# Shaping a nanobody against a CdiI immunity domain

The surface this nanobody covers is a patch of helices and loops where acidic side chains surround aromatic and other nonpolar ones. It belongs to a CdiI immunity protein domain-containing protein from Geodermatophilaceae. All structures and binding outcomes here are computed predictions, and none comes from an experiment.

Target sequence: MALSLIAEVEALLYRHDPVGINFGDNPDEYRPEAESIVARLPRARSVDDVLALVHEEFVYWFDEDIAGPADRYEDIARDVWAAWLARPSSAS

Starting nanobody: QVQLVESGGGLVQAEGSLRLSCLVSGDISSISLLGWYRQAPGKQREFVARINSKGVTAYADSVRGRFTISKDNSKKTLYLQMGSLQPEDTAVYYCRLLNYGDYWGQGTQVTVSS

A model of the two together, with the target as the first chain:
Amino acid sequence: MALSLIAEVEALLYRHDPVGINFGDNPDEYRPEAESIVARLPRARSVDDVLALVHEEFVYWFDEDIAGPADRYEDIARDVWAAWLARPSSAS
Amino acid sequence: QVQLVESGGGLVQAEGSLRLSCLVSGDISSISLLGWYRQAPGKQREFVARINSKGVTAYADSVRGRFTISKDNSKKTLYLQMGSLQPEDTAVYYCRLLNYGDYWGQGTQVTVSS
Repeated sequence: MALSLIAEVEALLYRHDPVGINFGDNPDEYRPEAESIVARLPRARSVDDVLALVHEEFVYWFDEDIAGPADRYEDIARDVWAAWLARPSSAS
Repeated sequence: QVQLVESGGGLVQAEGSLRLSCLVSGDISSISLLGWYRQAPGKQREFVARINSKGVTAYADSVRGRFTISKDNSKKTLYLQMGSLQPEDTAVYYCRLLNYGDYWGQGTQVTVSS
């Protein structure tokens, strides 16, 4: 069965682990972040938009000092944007 | 050095309630991210809830709507209010501090009987 976009983003956030909370057996740790990021993707028009929204979500969930600077999320933003663009089109 | 001490565990009947506490002690200037995790016999440790310095909360799907994480910064204490408890919630519960390191408590046993 194909993963939902939320599950795909959750897994890529876990792999990247930008805030250092992946301890190997908690694969759902980034689910709240994945949900809020995916909810904002329809309004993104570029990978730069995705970088901004991903960083904003991490600041919201983790505070600025844990989330760190926006450039920490550049690889994440590319992967999230690629997943968004690769999703099946929907008439919904 | 930072220490985390959990308390409030025990035996409770299904559908009951329990409140866990975690006292954070030691030399820390601020607390940004606190969380609860649990480990049932024969299972891996799993995420339960997190709260950040501004009070933003996140929950695992299995506990959303039944558990409430909170903190009292003046008492340096993290809480987990657990309601509608089920036997599946039986586990050792751990608090965790992610500020400037990865600190865990020793855990408190919660046992939910049917």

Residues are numbered sequentially along each chain, without an antibody numbering scheme. Each step makes a few swaps in the parent sequence, the best binder so far, and is compared with it. Swaps carry forward only when a step yields a new parent.

## CDR1 and CDR2 at the acidic and aromatic patch

Are Ser32Leu, Asn52Ile and Leu98Phe expected to increase affinity? No; a large decrease is expected. In the parent, binder Ser32 hydrogen-bonds to target Asp65, binder Asn52 bonds to the backbone of target Tyr60 and Trp61, and binder Leu98 rests on target Ile21. The variant has no reliable pose, but nonpolar side chains at 32 and 52 cannot supply those bonds, which may explain the loss.

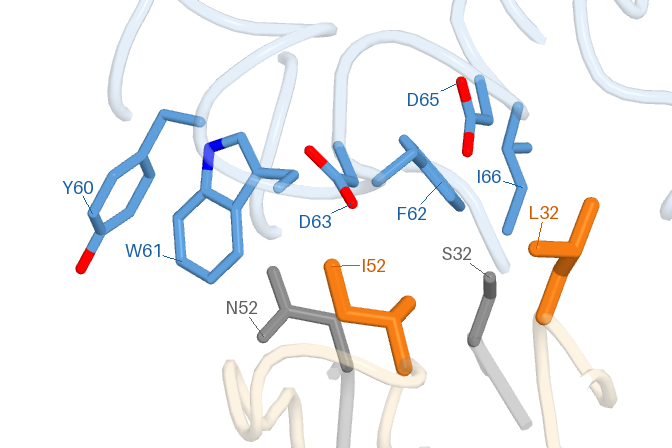
Asn52Ile and Ser32Leu near target Tyr60, Trp61 and Asp65, with old side chains gray, new ones orange and target residues blue. In every panel, a dashed line is a polar contact in that particular model; the text counts only contacts that most of the models share.

Are Ser32Arg, Leu33Tyr and Arg50Tyr an upgrade over the parent sequence? No, they are a steep predicted downgrade. Binder Arg50 forms salt bridges with target Glu29 and Glu33 and, like binder Leu33, lies against target Phe62. The new contacts are uncertain, but tyrosine at 50 offers the glutamates no positive charge.

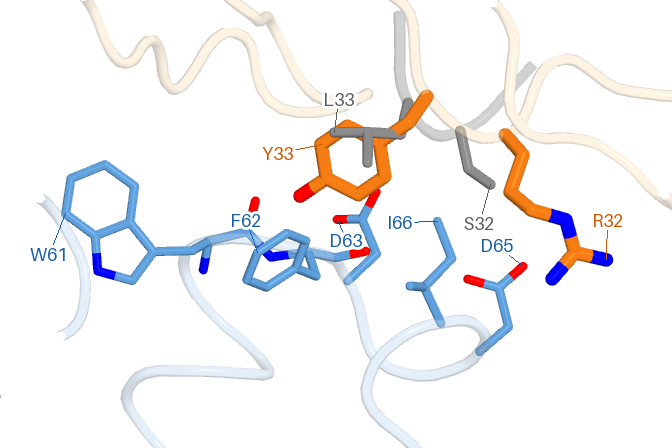
Ser32Arg and Leu33Tyr, laid onto the parent's pose, near target Phe62, Asp65 and Ile66.

How is binding affected by Ser53Met, Lys54Arg and Val56Met? Negatively, according to the prediction. Binder Ser53 hydrogen-bonds to target Asp63, which binder Lys54 only grazes, while binder Val56 sits against target Tyr60 and Trp61. The variant cannot be placed confidently. Losing the serine hydroxyl or lengthening the compact valine could each contribute.

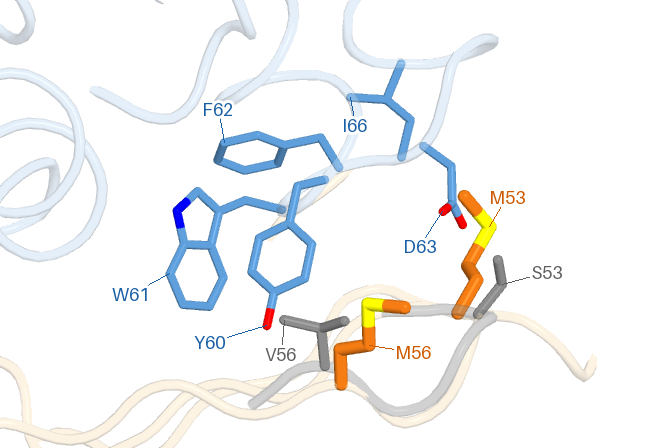
Val56Met and Ser53Met beside target Tyr60, Trp61 and Asp63.

Are Thr57Leu and Ala58Phe expected to raise affinity? No; a decrease is expected. Binder Thr57 hardly reaches target Trp61, whereas binder Ala58 fits against target Pro32 and Trp61. A phenyl ring may be too large for the space a methyl group occupies, though no dependable pose confirms this.

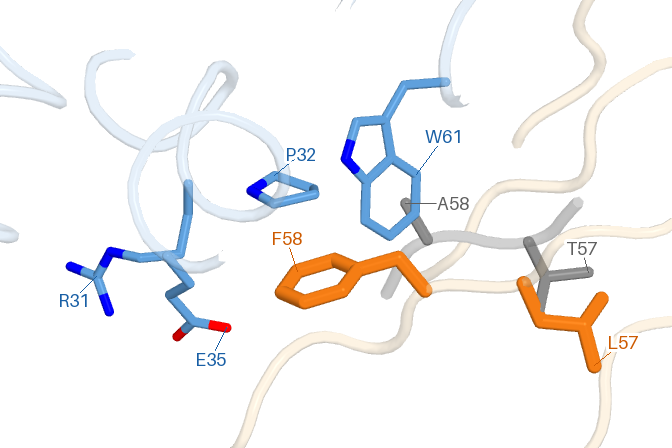
Ala58Phe and Thr57Leu near target Pro32 and Trp61.

Do Ser32Ala and Arg50His improve on the parent sequence? No, the prediction is a large downgrade. Alanine lacks the hydroxyl that bonds to target Asp65. Histidine, shorter than arginine and mostly neutral, is probably a poor partner for target Glu29 and Glu33. Where the variant sits remains unresolved.

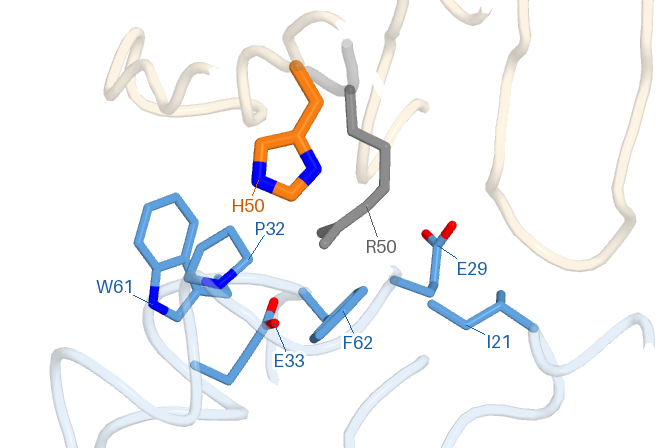
Arg50His with target Glu29, Glu33 and Phe62.

What do Arg50Ser and Val56Ile do to binding? They sharply weaken it in the prediction. Isoleucine adds just one carbon beside target Tyr60 and Trp61, but serine gives up both the charge and the reach that let binder Arg50 engage the side chain and backbone of target Glu29. That seems the likelier cause, although the new contacts are unknown.

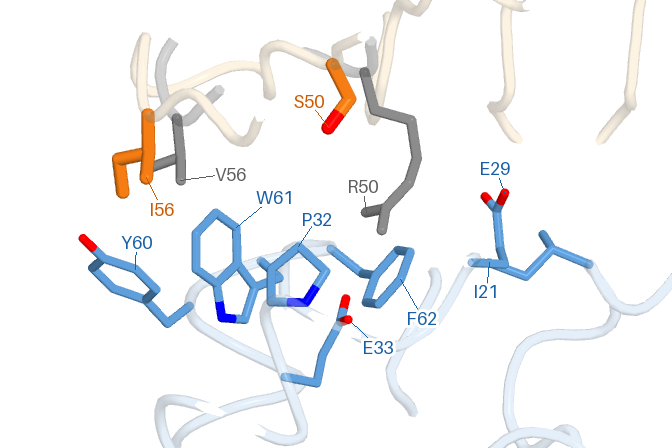
Arg50Ser and Val56Ile near target Glu29, Glu33, Tyr60 and Trp61.

## CDR3 and CDR2 on the nonpolar surfaces

Should Ser53His, Val56Met and Leu98Tyr increase affinity? No; a decrease is expected. All three enlarge binder side chains that already meet the target: position 53 at target Asp63, 56 at target Tyr60 and Trp61, and 98 at target Ile21. No trustworthy pose emerges, and their effects cannot be separated.

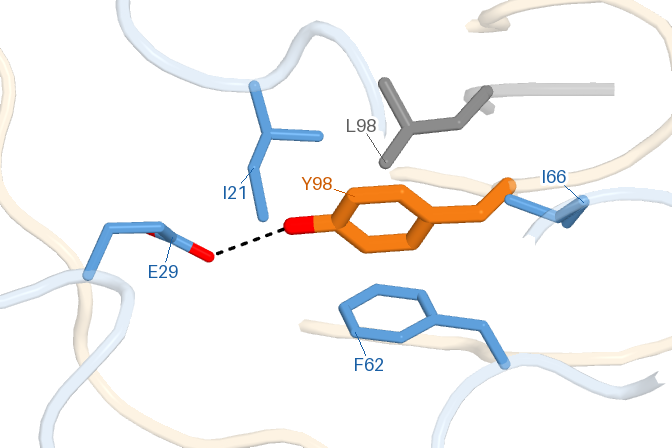
Leu98Tyr near target Ile21, Phe62 and Ile66.

Are Arg96Met, Leu98Phe and Tyr100Asp an upgrade for binding? Yes, a large predicted upgrade, and all three enter the parent sequence. Binder Met96 keeps arginine's contact with target Phe23, without the charge. Where leucine meets only target Ile21, binder Phe98 also reaches target Gly20 and Ile66. Binder position 100 has no steady contact before or after.

Elsewhere, binder Asp102 gains contact with target Phe23, binder Asn52 trades packing against target Asp63 for Phe62, and binder Ser53 loses its backbone bond to target Asp63. Fuller coverage of nonpolar surface plausibly explains the gain, but no swap earns the credit alone. Leu98Phe also appears in the first step, with different partners and the opposite outcome.

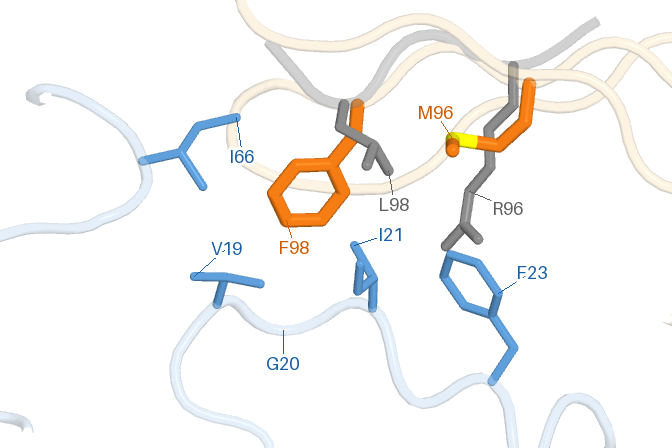
Leu98Phe and Arg96Met with target Gly20, Ile21, Phe23 and Ile66.

How is binding affected by Val56Thr and Asp102Ser? Predicted binding hardly changes, and the parent sequence stays. Threonine, similar in shape to valine, still rests on target Tyr60 and Trp61, and serine keeps aspartate's contact with target Phe23. Size may matter more than strict hydrophobicity at binder position 56.

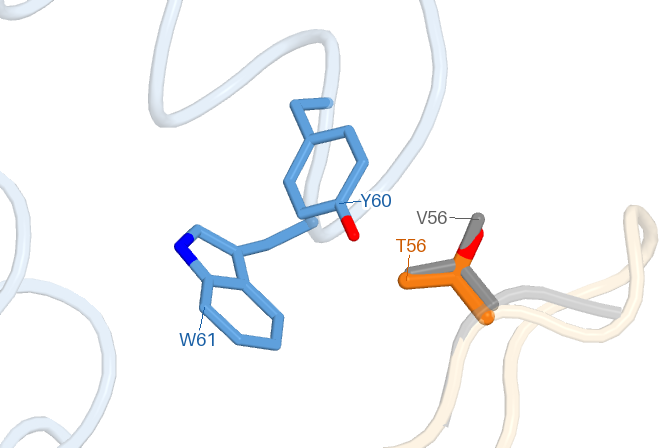
Val56Thr beside target Tyr60 and Trp61.

## Around target Glu29, Phe62 and Asp63

Are Arg50Gln and Tyr59Phe expected to strengthen binding? No; a large drop is expected. Binder Tyr59 only brushes target Pro32, so suspicion falls on position 50. Glutamine can donate hydrogen bonds but cannot form salt bridges with target Glu29 and Glu33. The variant has no convincing placement.

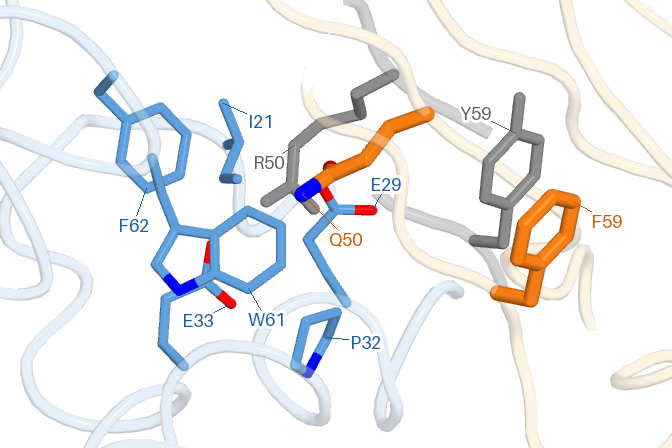
Arg50Gln and Tyr59Phe near target Glu29, Pro32 and Glu33.

Are Lys54Tyr and Asp102Leu an upgrade over the parent? No, they are a severe computed downgrade. In this parent, binder Lys54 forms a salt bridge with target Asp63, which tyrosine cannot preserve. Leucine may also fit differently against target Phe23, but the pose is too uncertain to tell.

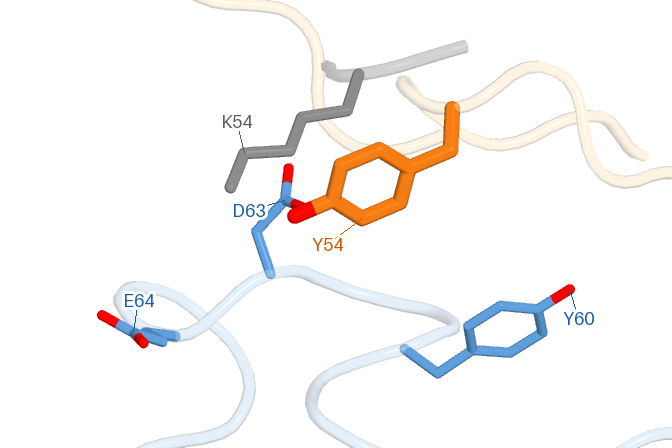
Lys54Tyr with target Tyr60, Asp63 and Glu64.

How does binding respond to Ser53Val, Val56Met and Phe98Trp? Very negatively, as modelled. Valine removes the hydroxyl that bonds to target Asp63, and methionine adds length beside target Tyr60 and Trp61. Tryptophan may overfill the space by target Gly20, Ile21 and Ile66. Without a reliable pose, any of these could be responsible.

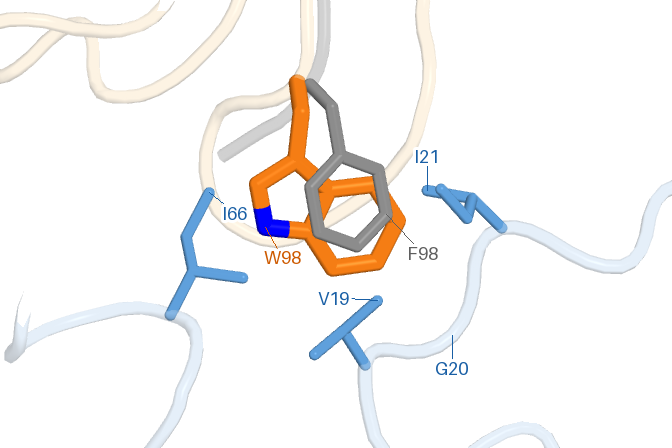
Phe98Trp, overlaid on the parent's pose, near target Gly20, Ile21 and Ile66.

Are Leu33Tyr and Tyr59Asn expected to increase affinity? No; a large decrease is expected. Binder Tyr33 meets target Phe62 as leucine does, and binder position 59 still just skims target Pro32. Binder Asn52 loses its contact with target Phe62, but the contacts hardly explain so large a fall.

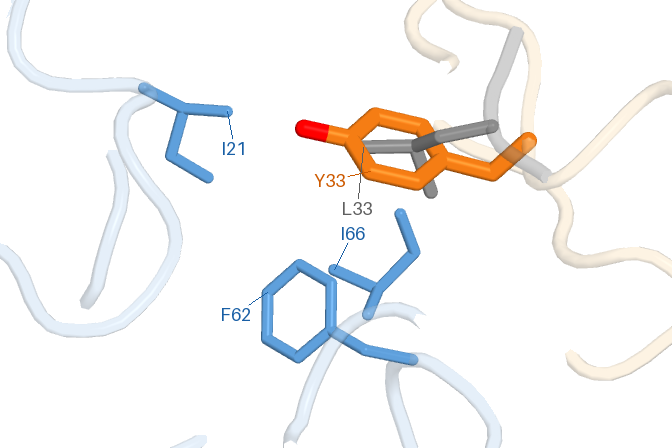
Leu33Tyr among target Ile21, Phe62 and Ile66.

Do Leu33Ile and Asn52Phe upgrade the parent sequence? No, a major downgrade is predicted. Isoleucine moves the side-chain branch beside target Phe62, and phenylalanine cannot reproduce asparagine's bonds to the backbone of target Tyr60 and Trp61. The new arrangement is unclear, but the result agrees with the earlier step containing Asn52Ile.

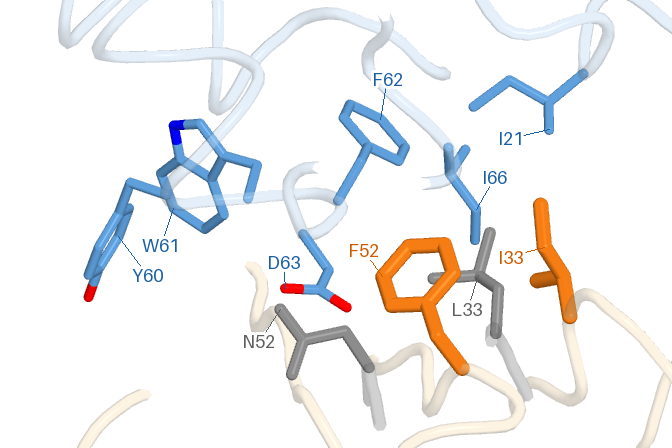
Asn52Phe and Leu33Ile near target Tyr60, Trp61 and Phe62.

## From target Phe23 across to Trp61

How is binding affected by Gly101Glu and Asp102Thr? Positively, in the prediction, and both swaps join the parent sequence. Binder position 101 makes no steady target contact in either form. Binder Thr102 keeps the contact with target Phe23, and binder Leu33 now also reaches target Ile21. Threonine's methyl group may suit the phenyl ring. Removing the charge seems insufficient, since the step with Asp102Ser brings no gain, though neither swap is tested alone.

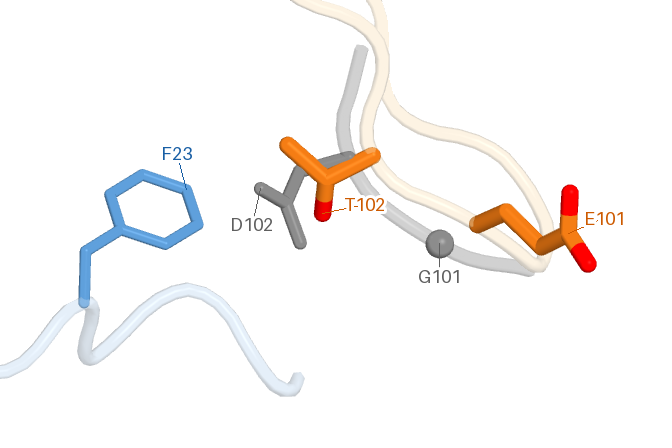
Asp102Thr and Gly101Glu with target Phe23.

Should Arg50Tyr, Lys54Ala and Phe98Ile raise affinity? No; a steep decline is expected. These swaps remove the positive charges paired with target Glu29, Glu33 and Asp63, along with the ring spanning target Gly20, Ile21 and Ile66. The variant finds no dependable pose, and the losses probably compound.

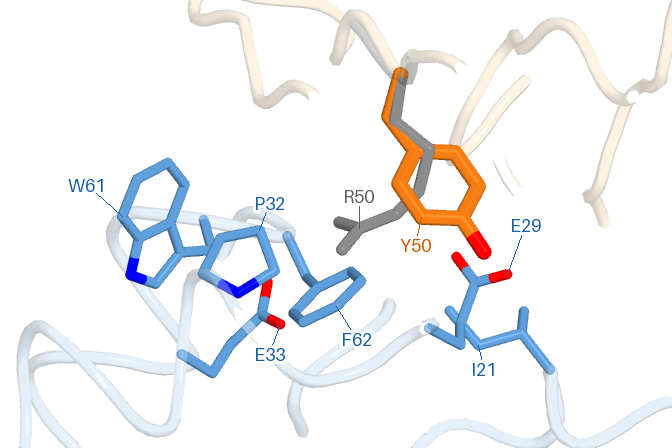
Arg50Tyr, placed on the parent's pose, near target Glu29, Glu33 and Phe62.

Are Leu33Phe, Lys54Leu and Val56Leu an upgrade? No, they are a large predicted downgrade. Binder position 54 gives up the charge that pairs with target Asp63. Position 33 grows beside target Ile21 and Phe62, as does 56 beside target Tyr60 and Trp61. The new contacts are undetermined, but extra nonpolar bulk apparently does not compensate.

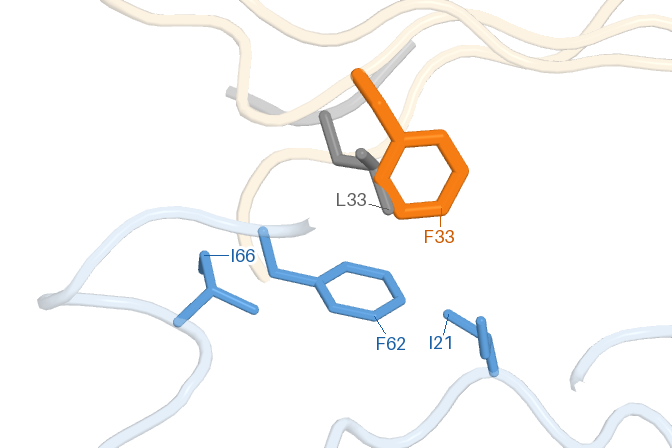
Leu33Phe beside target Ile21, Phe62 and Ile66.

What happens to binding with Leu33Gly and Tyr59Ser? It is predicted to weaken. Glycine loses leucine's packing against target Ile21 and Phe62 and only grazes target Ile66. Binder Phe98 picks up target Phe62 but lets go of Gly20, while binder position 59 remains marginal at target Pro32. The missing leucine probably leaves a poorly filled gap.

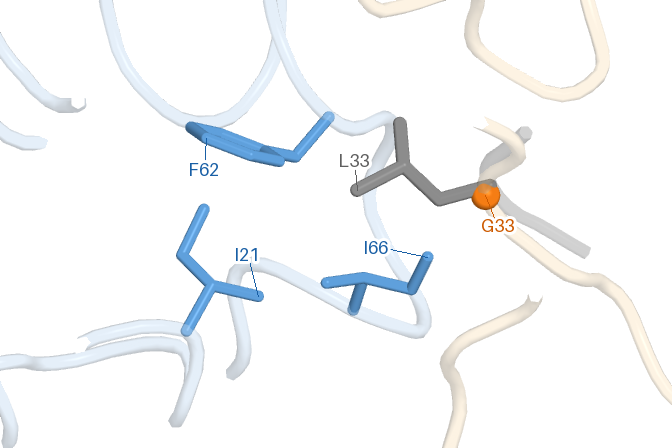
Leu33Gly with target Ile21, Phe62 and Ile66.

Are Val56Phe and Phe98Asn expected to increase affinity? No; a large decrease is expected. Phenylalanine may crowd target Tyr60 and Trp61 where valine fits. Small, polar asparagine is an unlikely substitute for the ring against target Gly20, Ile21 and Ile66. No reliable pose is available to check either inference.

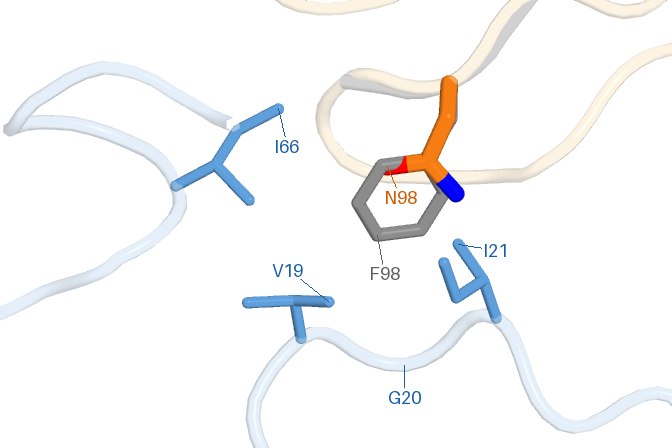
Phe98Asn near target Gly20, Ile21 and Ile66.

## The whole interface

The best design carries Arg96Met, Leu98Phe, Tyr100Asp, Gly101Glu and Asp102Thr, all in CDR3, and is predicted to bind far better than the starting nanobody.

Its sequence: QVQLVESGGGLVQAEGSLRLSCLVSGDISSISLLGWYRQAPGKQREFVARINSKGVTAYADSVRGRFTISKDNSKKTLYLQMGSLQPEDTAVYYCMLFNDETYWGQGTQVTVSS

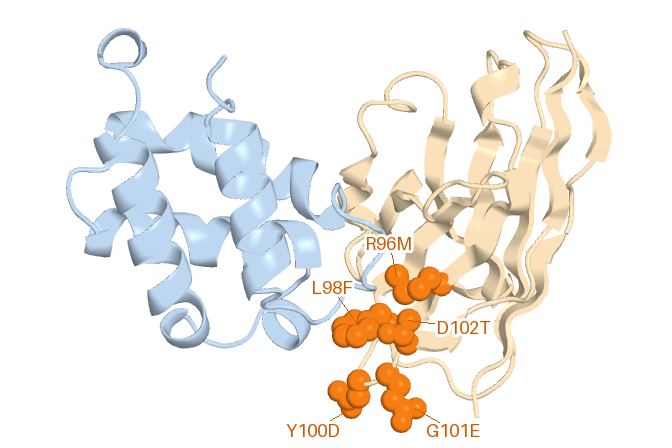
The final complex, with the target pale blue, the binder pale orange and side chains that differ from the start as orange spheres.

The predictions favor a binder that meets the target's polar groups through CDR2. Binder Arg50 pairs with target Glu29 and Glu33, binder Asn52 bonds to the backbone of target Tyr60 and Trp61, and binder Ser53 and Lys54 engage target Asp63. The unchanged framework adds binder Tyr37 and Phe47 at target Glu29, binder Trp104 at target Phe23, and salt bridges to target Asp25, Arg31 and Glu35.

On the nonpolar surface, they favor side chains of matching size: leucine at binder position 33 against target Ile21 and Phe62, phenylalanine at 98 across target Gly20, Ile21 and Ile66, and methionine at 96 with threonine at 102 around target Phe23. Beside target Trp61, compact residues fare best, with valine or threonine at binder position 56 and alanine at 58.

Because every step combines swaps, these preferences remain inferences. Taken together, the predictions argue against removing the binder's positive charge at 50 or 54, replacing its small hydrogen-bonding residues at 52 or 53, reshaping Leu33 or Phe98, and adding bulk at 56 or 58.